The binder covers a largely helical surface of its target, a helix-turn-helix transcriptional regulator from Eubacteriales, where nonpolar side chains lie among polar and charged ones. Every structure and binding outcome here comes from computation, not experiment.

Target sequence: MSGDKNCIAENIRAIITKTGVKQKTITERSGFSENDFSNLLNGRKLIRSEYIVPIANALGVTPNDLFAVGDNEKSRQGSGQRV

Starting minibinder, 94 residues: MSEKEKYKKELKETLEILDKLEKFLDEKIFGEKKVTAETILEKANNDEEFKGKKRNYFYVVIQENAGKDKKEIKKNLKKQIKEFKKVIKEFLKR

In silico complex, binder last:
């Protein structure tokens, strides 16, 4: 892997920015501490597969929304495929 | 469809994809001599079942296996998929 490409963390941050959901709300719903969640977002802690559903649920989105980056991103990355 | 119904539908679809992923790994990946995170992704990109959005589930499991050898990847992927399915099933009960 070529370094810190973590599209899941980027998608989580984009969702937070877009929705304005508070980190405290996310941690209460997901069960992560605020420190652990911060470490997941900045790459100090690996986002494991079993975290995907709890995080998506806490954000009010689907697992697909967390994965939406880039695998068909040529002309469509801005249009948003609804899941 | 309500947001809750849409969410549960997505979780059920994810379970189906994970079942297909396990079958794909057993049938098309772990029989190969060289297995790396990159070769798995390459084969998934060429598979009609996993193109596009569905391939993103491979990204999660591949991220956890970068740089590992075939035996470790096989062990980790089977465990990771099993745990992923367990979490999804728990959320479907809610």
């Amino acid at each position: 892997m070529s370094g810190d490409k973590n599209c899941i963390a980027e998608n989580i941050r984009a969702i937070i920015t877009k929705t304005g959901v508070k980190q405290k709300t996310i941690t209460e719903r997901s069960g992560f501490s605020e420190n652990d969640f911060s470490n997941l977002l900045n790459g100090r802690k690996l986002i494991r597969s079993e975290y995907i559903v709890p995080i998506a649920n806490a954000l009010g989105v689907t697992p697909n929304d967390l994965f939406a980056v880039g695998d068909n991103e040529k002309s469509r990355q801005g249009s948003g495929q609804r899941v | 469809m309500s947001e809750k119904e849409k969410y549960k539908k997505e979780l059920k679809e994810t379970l189906e994809i994970l079942d297909k992923l396990e079958k794909f790994l057993d049938e098309k990946i772990f029989g190969e001599k060289k297995v790396t995170a990159e070769t798995i992704l390459e084969k998934a990109n060429n598979d009609e079942e996993f193109k596009g959005k569905k391939r993103n589930y491979f990204y999660v499991v591949i991220q956890e296996n970068a740089g590992k050898d075939k035996k470790e990847i096989k062990k980790n992927l089977k465990k990771q998929i099993k745990e992923f399915k367990k979490v999804i099933k728990e959320f479907l009960k809610r």

Binder helix 1 sets Tyr7, Glu10 and Leu11 against the target's Val53, Asn57 and Thr62 through Asn64. Helix 3 brings Tyr57 and Val60 to target Phe67, and Gln63 to a target loop at Leu46. Helix 4 lays Phe84, Val87 and Phe91 along the target helix from Ser49 to Asn57. Each design is made from, and compared with, the best so far, called the template.

True or false: Y7F with E83K strengthens binding to the target? True, predicted binding improves. Tyr7 rests on target Asn57 and Thr62, while Phe7 also reaches target Val53, Ala56, Val61 and Pro63. Shedding the hydroxyl plausibly lets the ring settle into this mostly nonpolar patch. On helix 4, Glu83 has no steady partner, but Lys83 forms a salt bridge with target Glu50, although binder Arg55 loses its bridge to target Asp71. Either edit could account for the gain, and both enter the template.

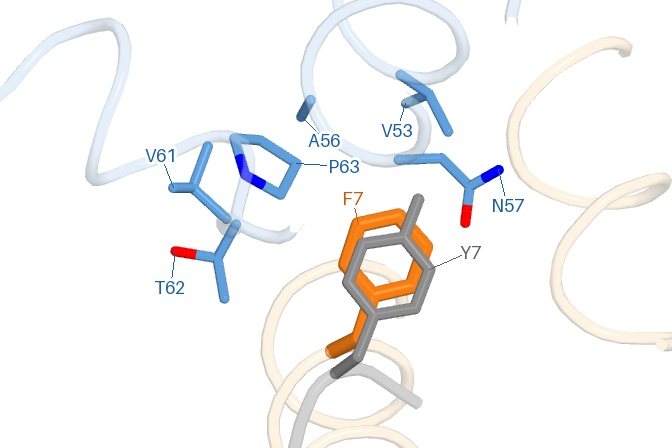
Y7F, with the old side chain in gray, the new in orange, and target residues including Val53, Asn57 and Pro63 in blue. Here and below, any dashes link polar atoms that lie close in one sampled model; the description keeps to bonds found in a majority of the models.

What do V60W, F84A and V87F do to the strength of the complex? They are predicted to weaken it greatly. In the template, Val60 meets target Ile8, Ser49 and Phe67, Phe84 meets target Ser49 and Ile52, and Val87 meets target Glu50, Val53 and Pro54. The new design cannot be placed reliably. Enlarging both valines may cause crowding, while alanine may leave a hollow.

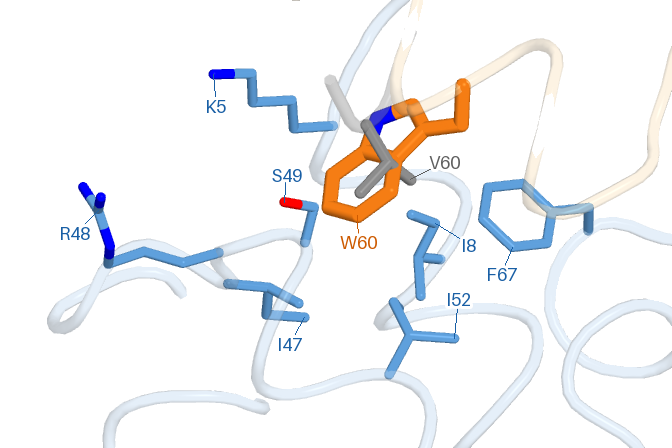
V60W beside target residues including Ile8, Ser49, Ile52 and Phe67.

If a design with E10R and K83Y were built, would it beat the template? Probably not; it is predicted to fall far short. Binder Glu10 hydrogen-bonds to target Thr62 and Asn64, and Lys83 pairs with target Glu50. No dependable arrangement emerges after the edits. Arginine reverses a charge and adds length, and tyrosine cannot make the salt bridge, so either could be responsible.

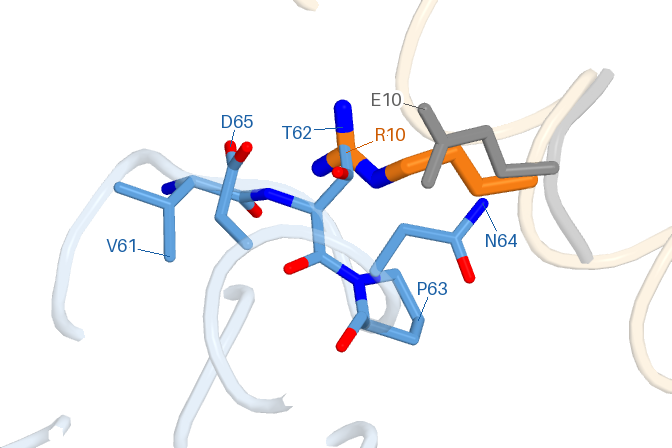
E10R laid onto the template's pose, near target Thr62, Asn64 and Asp65.

The verdict on F7H, V60I and V61A? Strongly detrimental in the model, which leaves the binder's position uncertain. Histidine brings polarity to the patch that Phe7 covers, and isoleucine adds bulk where Val60 meets target Ile8 and Phe67. Binder Val61 only grazes target Ser49, so shrinking it may matter more to the binder's own packing. These effects cannot be separated.

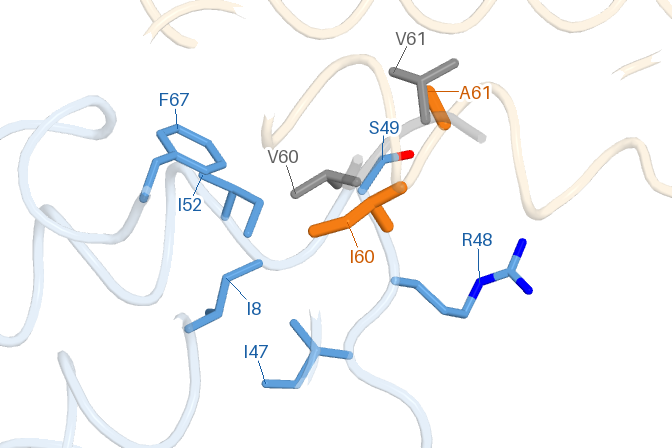
V60I and V61A near target Ile8, Ser49, Ile52 and Phe67.

Does binding survive F91N intact? No, it is predicted to weaken. Phe91, on helix 4, covers target Val53, Pro54 and Asn57, whereas the Asn91 design finds no trustworthy placement. A small polar amide probably cannot replace a broad ring against valine and proline.

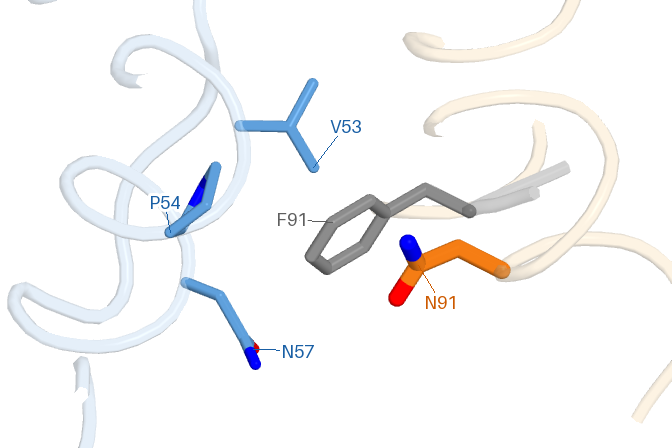
F91N beside target Val53, Pro54 and Asn57.

How would you characterise the effect of V87L? Very unfavourable: computed binding suffers heavily. Binder Val87 fits against target Glu50, Val53 and Pro54, and with leucine the complex is no longer well defined. Both side chains are nonpolar, so shape is the likely issue, with leucine reaching too far for a snug site.

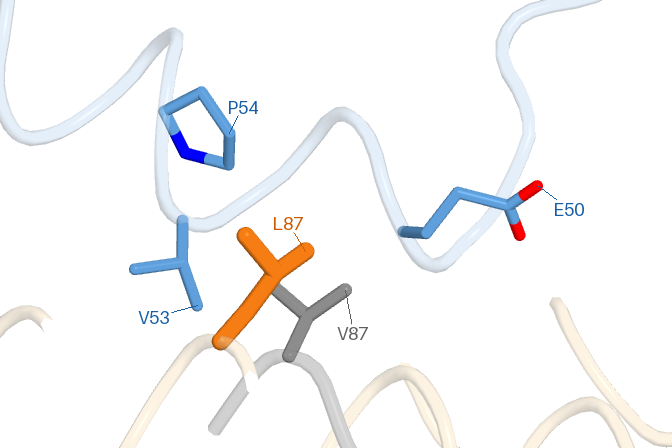
V87L beside target Glu50, Val53 and Pro54.

True or false: F7D, E10D and Q63L together strengthen binding? False; modelled binding gets far weaker, and no clear binding mode remains. Asp7 offers a charge to the mostly nonpolar patch under Phe7, and Asp10 shortens the side chain that bonds to target Thr62 and Asn64. Leu63 cannot reproduce Gln63's hydrogen bond to the backbone of target Ile47. Any of these could contribute.

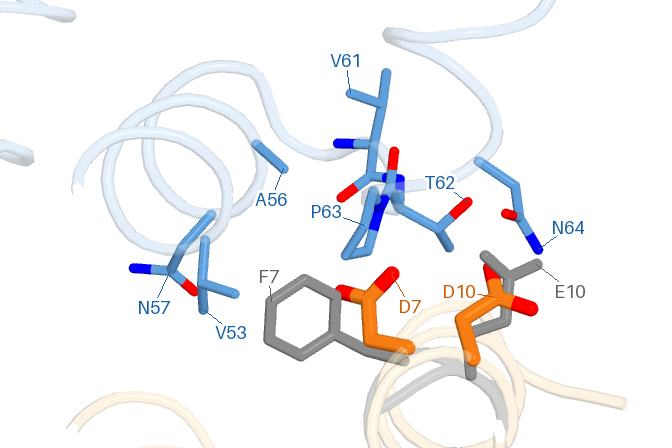
F7D and E10D laid onto the template's pose, near target Val53, Thr62, Pro63 and Asn64.

What do E10T, V61L and F91Y do to the complex? They are predicted to strengthen it, and all join the template. Thr10 still touches target Thr62 but gives up Glu10's hydrogen bonds, which therefore seem dispensable here. Binder Leu61 only brushes target Ser49, as valine does, and binder Leu11 loses contact with target Pro63. Tyr91 keeps the ring's contacts with target Val53, Pro54 and Asn57. The contacts do not explain the gain.

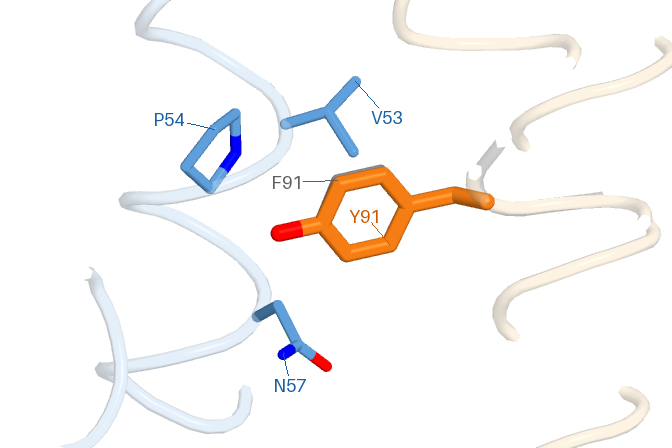
F91Y beside target Val53, Pro54 and Asn57.

Assuming the T14I design were built, would it bind better than the template? Probably not; they are expected to be about even. On helix 1, Thr14 scarcely reaches target Pro63, whereas Ile14 rests against it. Binder Phe7 also gains target Val61, and Thr10 gains target Pro63 and Asn64. Added contact does not guarantee a better prediction, and the template stays as it is.

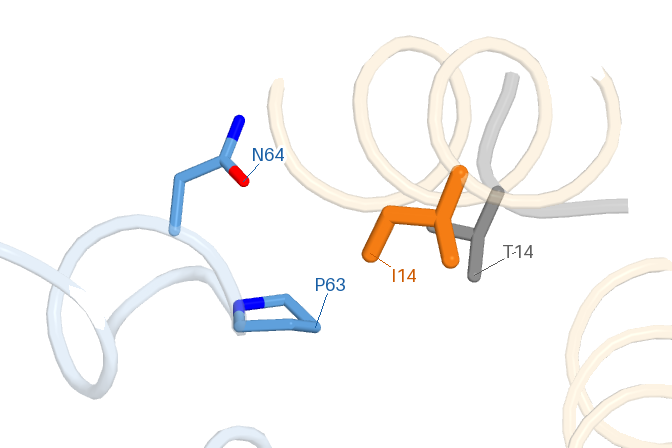
T14I beside target Pro63 and Asn64.

What is the verdict on Y59I, F84S and Y91E? Highly detrimental to predicted binding. Binder Tyr59 skims target Lys5 and Asn6, but Ile59 has no lasting contact. Ser84 touches target Val53 instead of Ser49 and Ile52, and Glu91 loses the tyrosine's partners. The whole binder shifts, with Phe7 leaving target Val53 and Ala56 and meeting target Arg29. Losing the helix 4 rings may remove what holds it in register.

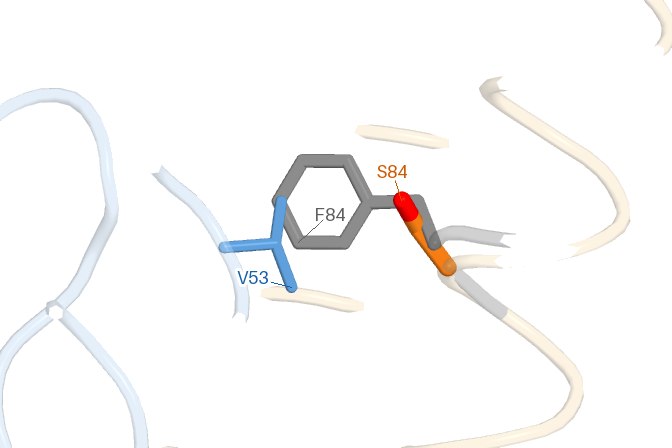
F84S near target Val53, with the template laid onto the new pose.

Does binding come through F84L intact? No, it weakens sharply in the model. Binder Phe84 lies against target Ser49 and Ile52, while Leu84 keeps only Ser49. Because this edit comes alone, it suggests that being nonpolar is not enough here: the ring's reach or flat shape seems to matter.

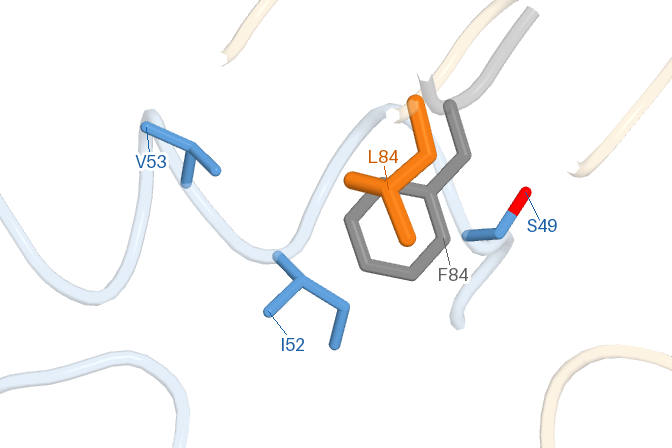
F84L beside target Ser49, Ile52 and Val53.

How is the effect of L11R with F84Y best described? Unfavourable: predicted binding suffers severely. In the template, Leu11 touches target Val53, close to where Phe84 meets target Ile52. The edited binder has no reliable placement. Burying arginine's charge or tyrosine's hydroxyl without a partner could be costly, though neither edit is tested alone.

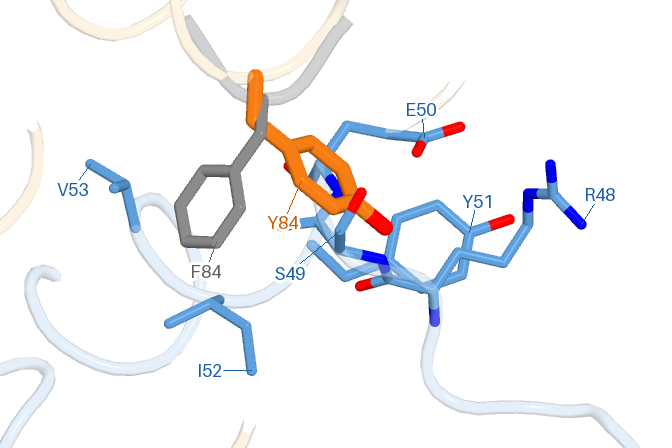
F84Y laid onto the template's pose, near target Ser49, Ile52 and Val53.

True or false: combining T14I, K43R and Q80S strengthens binding? True, computed binding improves, and this becomes the template. Ile14 again turns a glancing touch on target Pro63 into packing. Position 43, on binder helix 2, has no steady target contact with either side chain. On helix 4, Gln80 has a backbone hydrogen bond to target Ser49, which Ser80 merely grazes. Meanwhile binder Leu61 settles onto that serine, and Thr10 onto target Pro63. Since T14I alone is about neutral, the gain probably involves the other edits, singly or in combination.

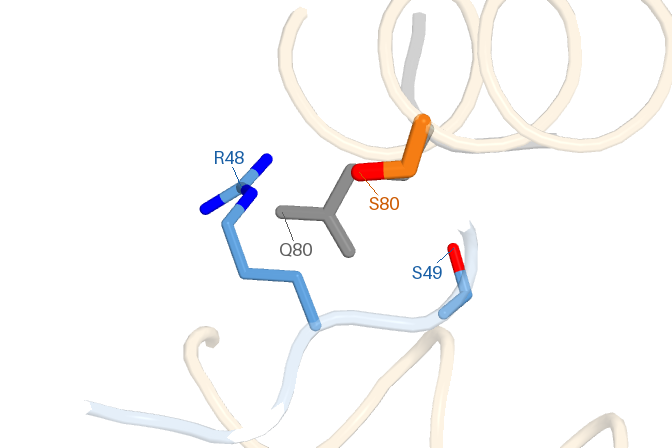
Q80S beside target Arg48 and Ser49.

What does F50L do to the strength of the complex? It is predicted to strengthen it, and the edit is kept. Position 50 lies in a binder loop, where neither phenylalanine nor leucine steadily touches the target. Contacts offer no explanation, though an indirect effect on how the binder's helices sit is possible.

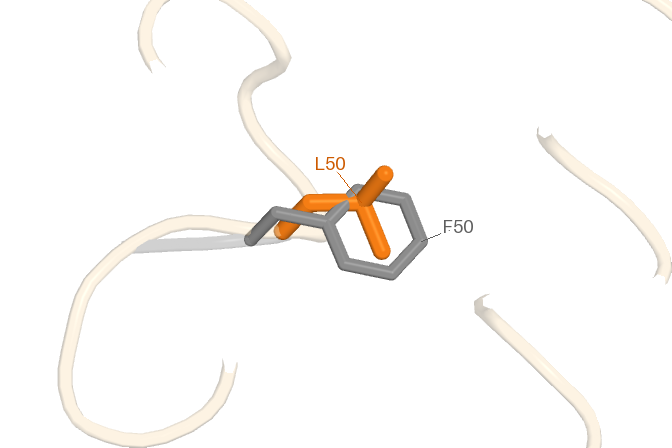
F50L, with the earlier binder laid onto the new pose and no target residue close enough to draw.

If built, would the M1P design outdo the template? Probably not; their predicted binding is about level, so Met1 stays. Neither residue engages the target from this end of the binder, which may be why proline's rigid backbone makes little difference.

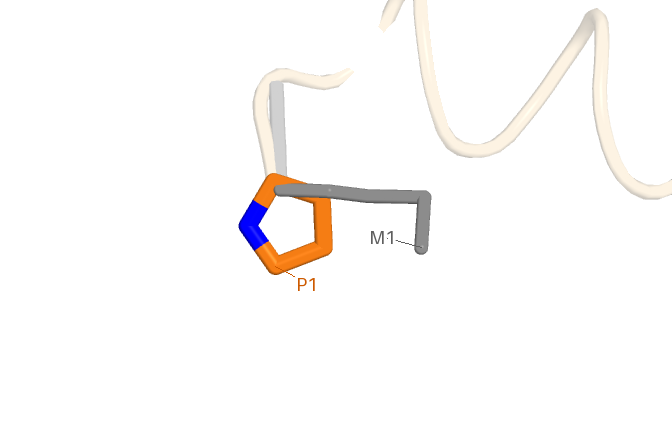
M1P, with no target residue near enough to show.

And the verdict on N46E? Neutral in the model, and the template is unchanged. Neither Asn46 nor Glu46, on binder helix 2, holds a target contact, so the added charge presumably has little to act on across the interface.

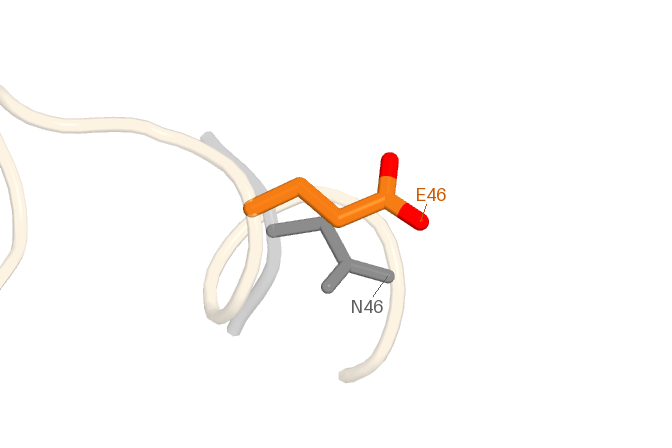
N46E, with no target residue within drawing range.

Does binding survive F7Y, Q63E and Y91E intact? No, it is predicted to weaken greatly. Tyr7 keeps target Asn57 and Pro63 but loses Val53, Ala56 and Thr62. Binder Glu63 still leans on target Leu46 but lacks the hydrogen bond to the Ile47 backbone, probably because a carboxylate cannot donate one as glutamine can. Glu91 retains target Val53 while losing Pro54 and Asn57. Binder Thr10 gains target Asn64, but every edited site loses contact, so no single edit takes the blame.

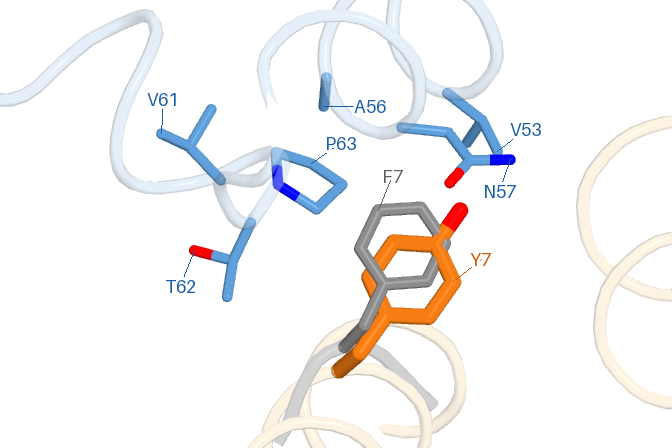
F7Y beside target residues including Val53, Ala56, Asn57 and Pro63.

The best design overall is the template reached with F50L, which is predicted to bind far better than the start, with a confidently modelled interface. It carries Y7F, E10T, T14I, K43R, F50L, V61L, Q80S, E83K and F91Y.

Final sequence: MSEKEKFKKTLKEILEILDKLEKFLDEKIFGEKKVTAETILERANNDEELKGKKRNYFYVLIQENAGKDKKEIKKNLKKSIKKFKKVIKEYLKR

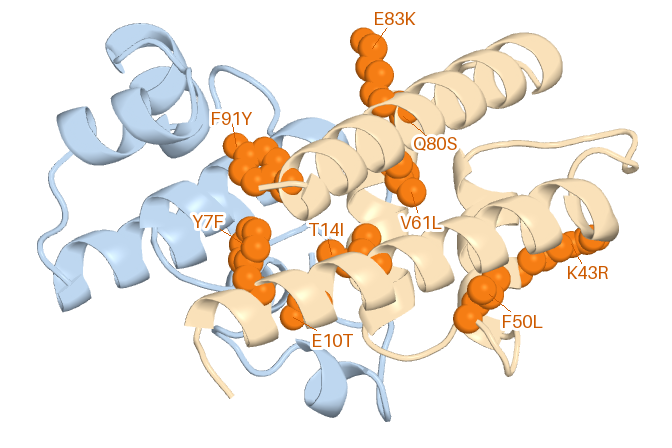
The whole final complex, with the target in pale blue, the binder in pale orange and side chains that differ from the start as orange spheres.

For this target, the predictions favor closely fitted nonpolar cover around its Ile52, Val53, Pro54 and Pro63. The clearest evidence comes from single edits on binder helix 4: phenylalanine beats leucine at 84, valine beats leucine at 87, and phenylalanine beats asparagine at 91, where tyrosine also serves. On helix 1, the favored designs have Phe7 and Leu11, though these positions change only alongside other edits.

The best model also keeps binder Tyr57 and Val60 on target Phe67, and adds polar partners around this core. Binder Gln63 hydrogen-bonds to the target's Ile47 backbone, Glu13 and Tyr57 bond to target Asn64, Glu64 pairs with target Arg48, and Lys83 lies against target Glu50. The predictions argue against losing the rings at binder positions 84 and 91 or enlarging Val87. Less directly, they also disfavor extra bulk at 60, charge at 7, 11 or 91, and the loss of the hydrogen-bond donor at 63.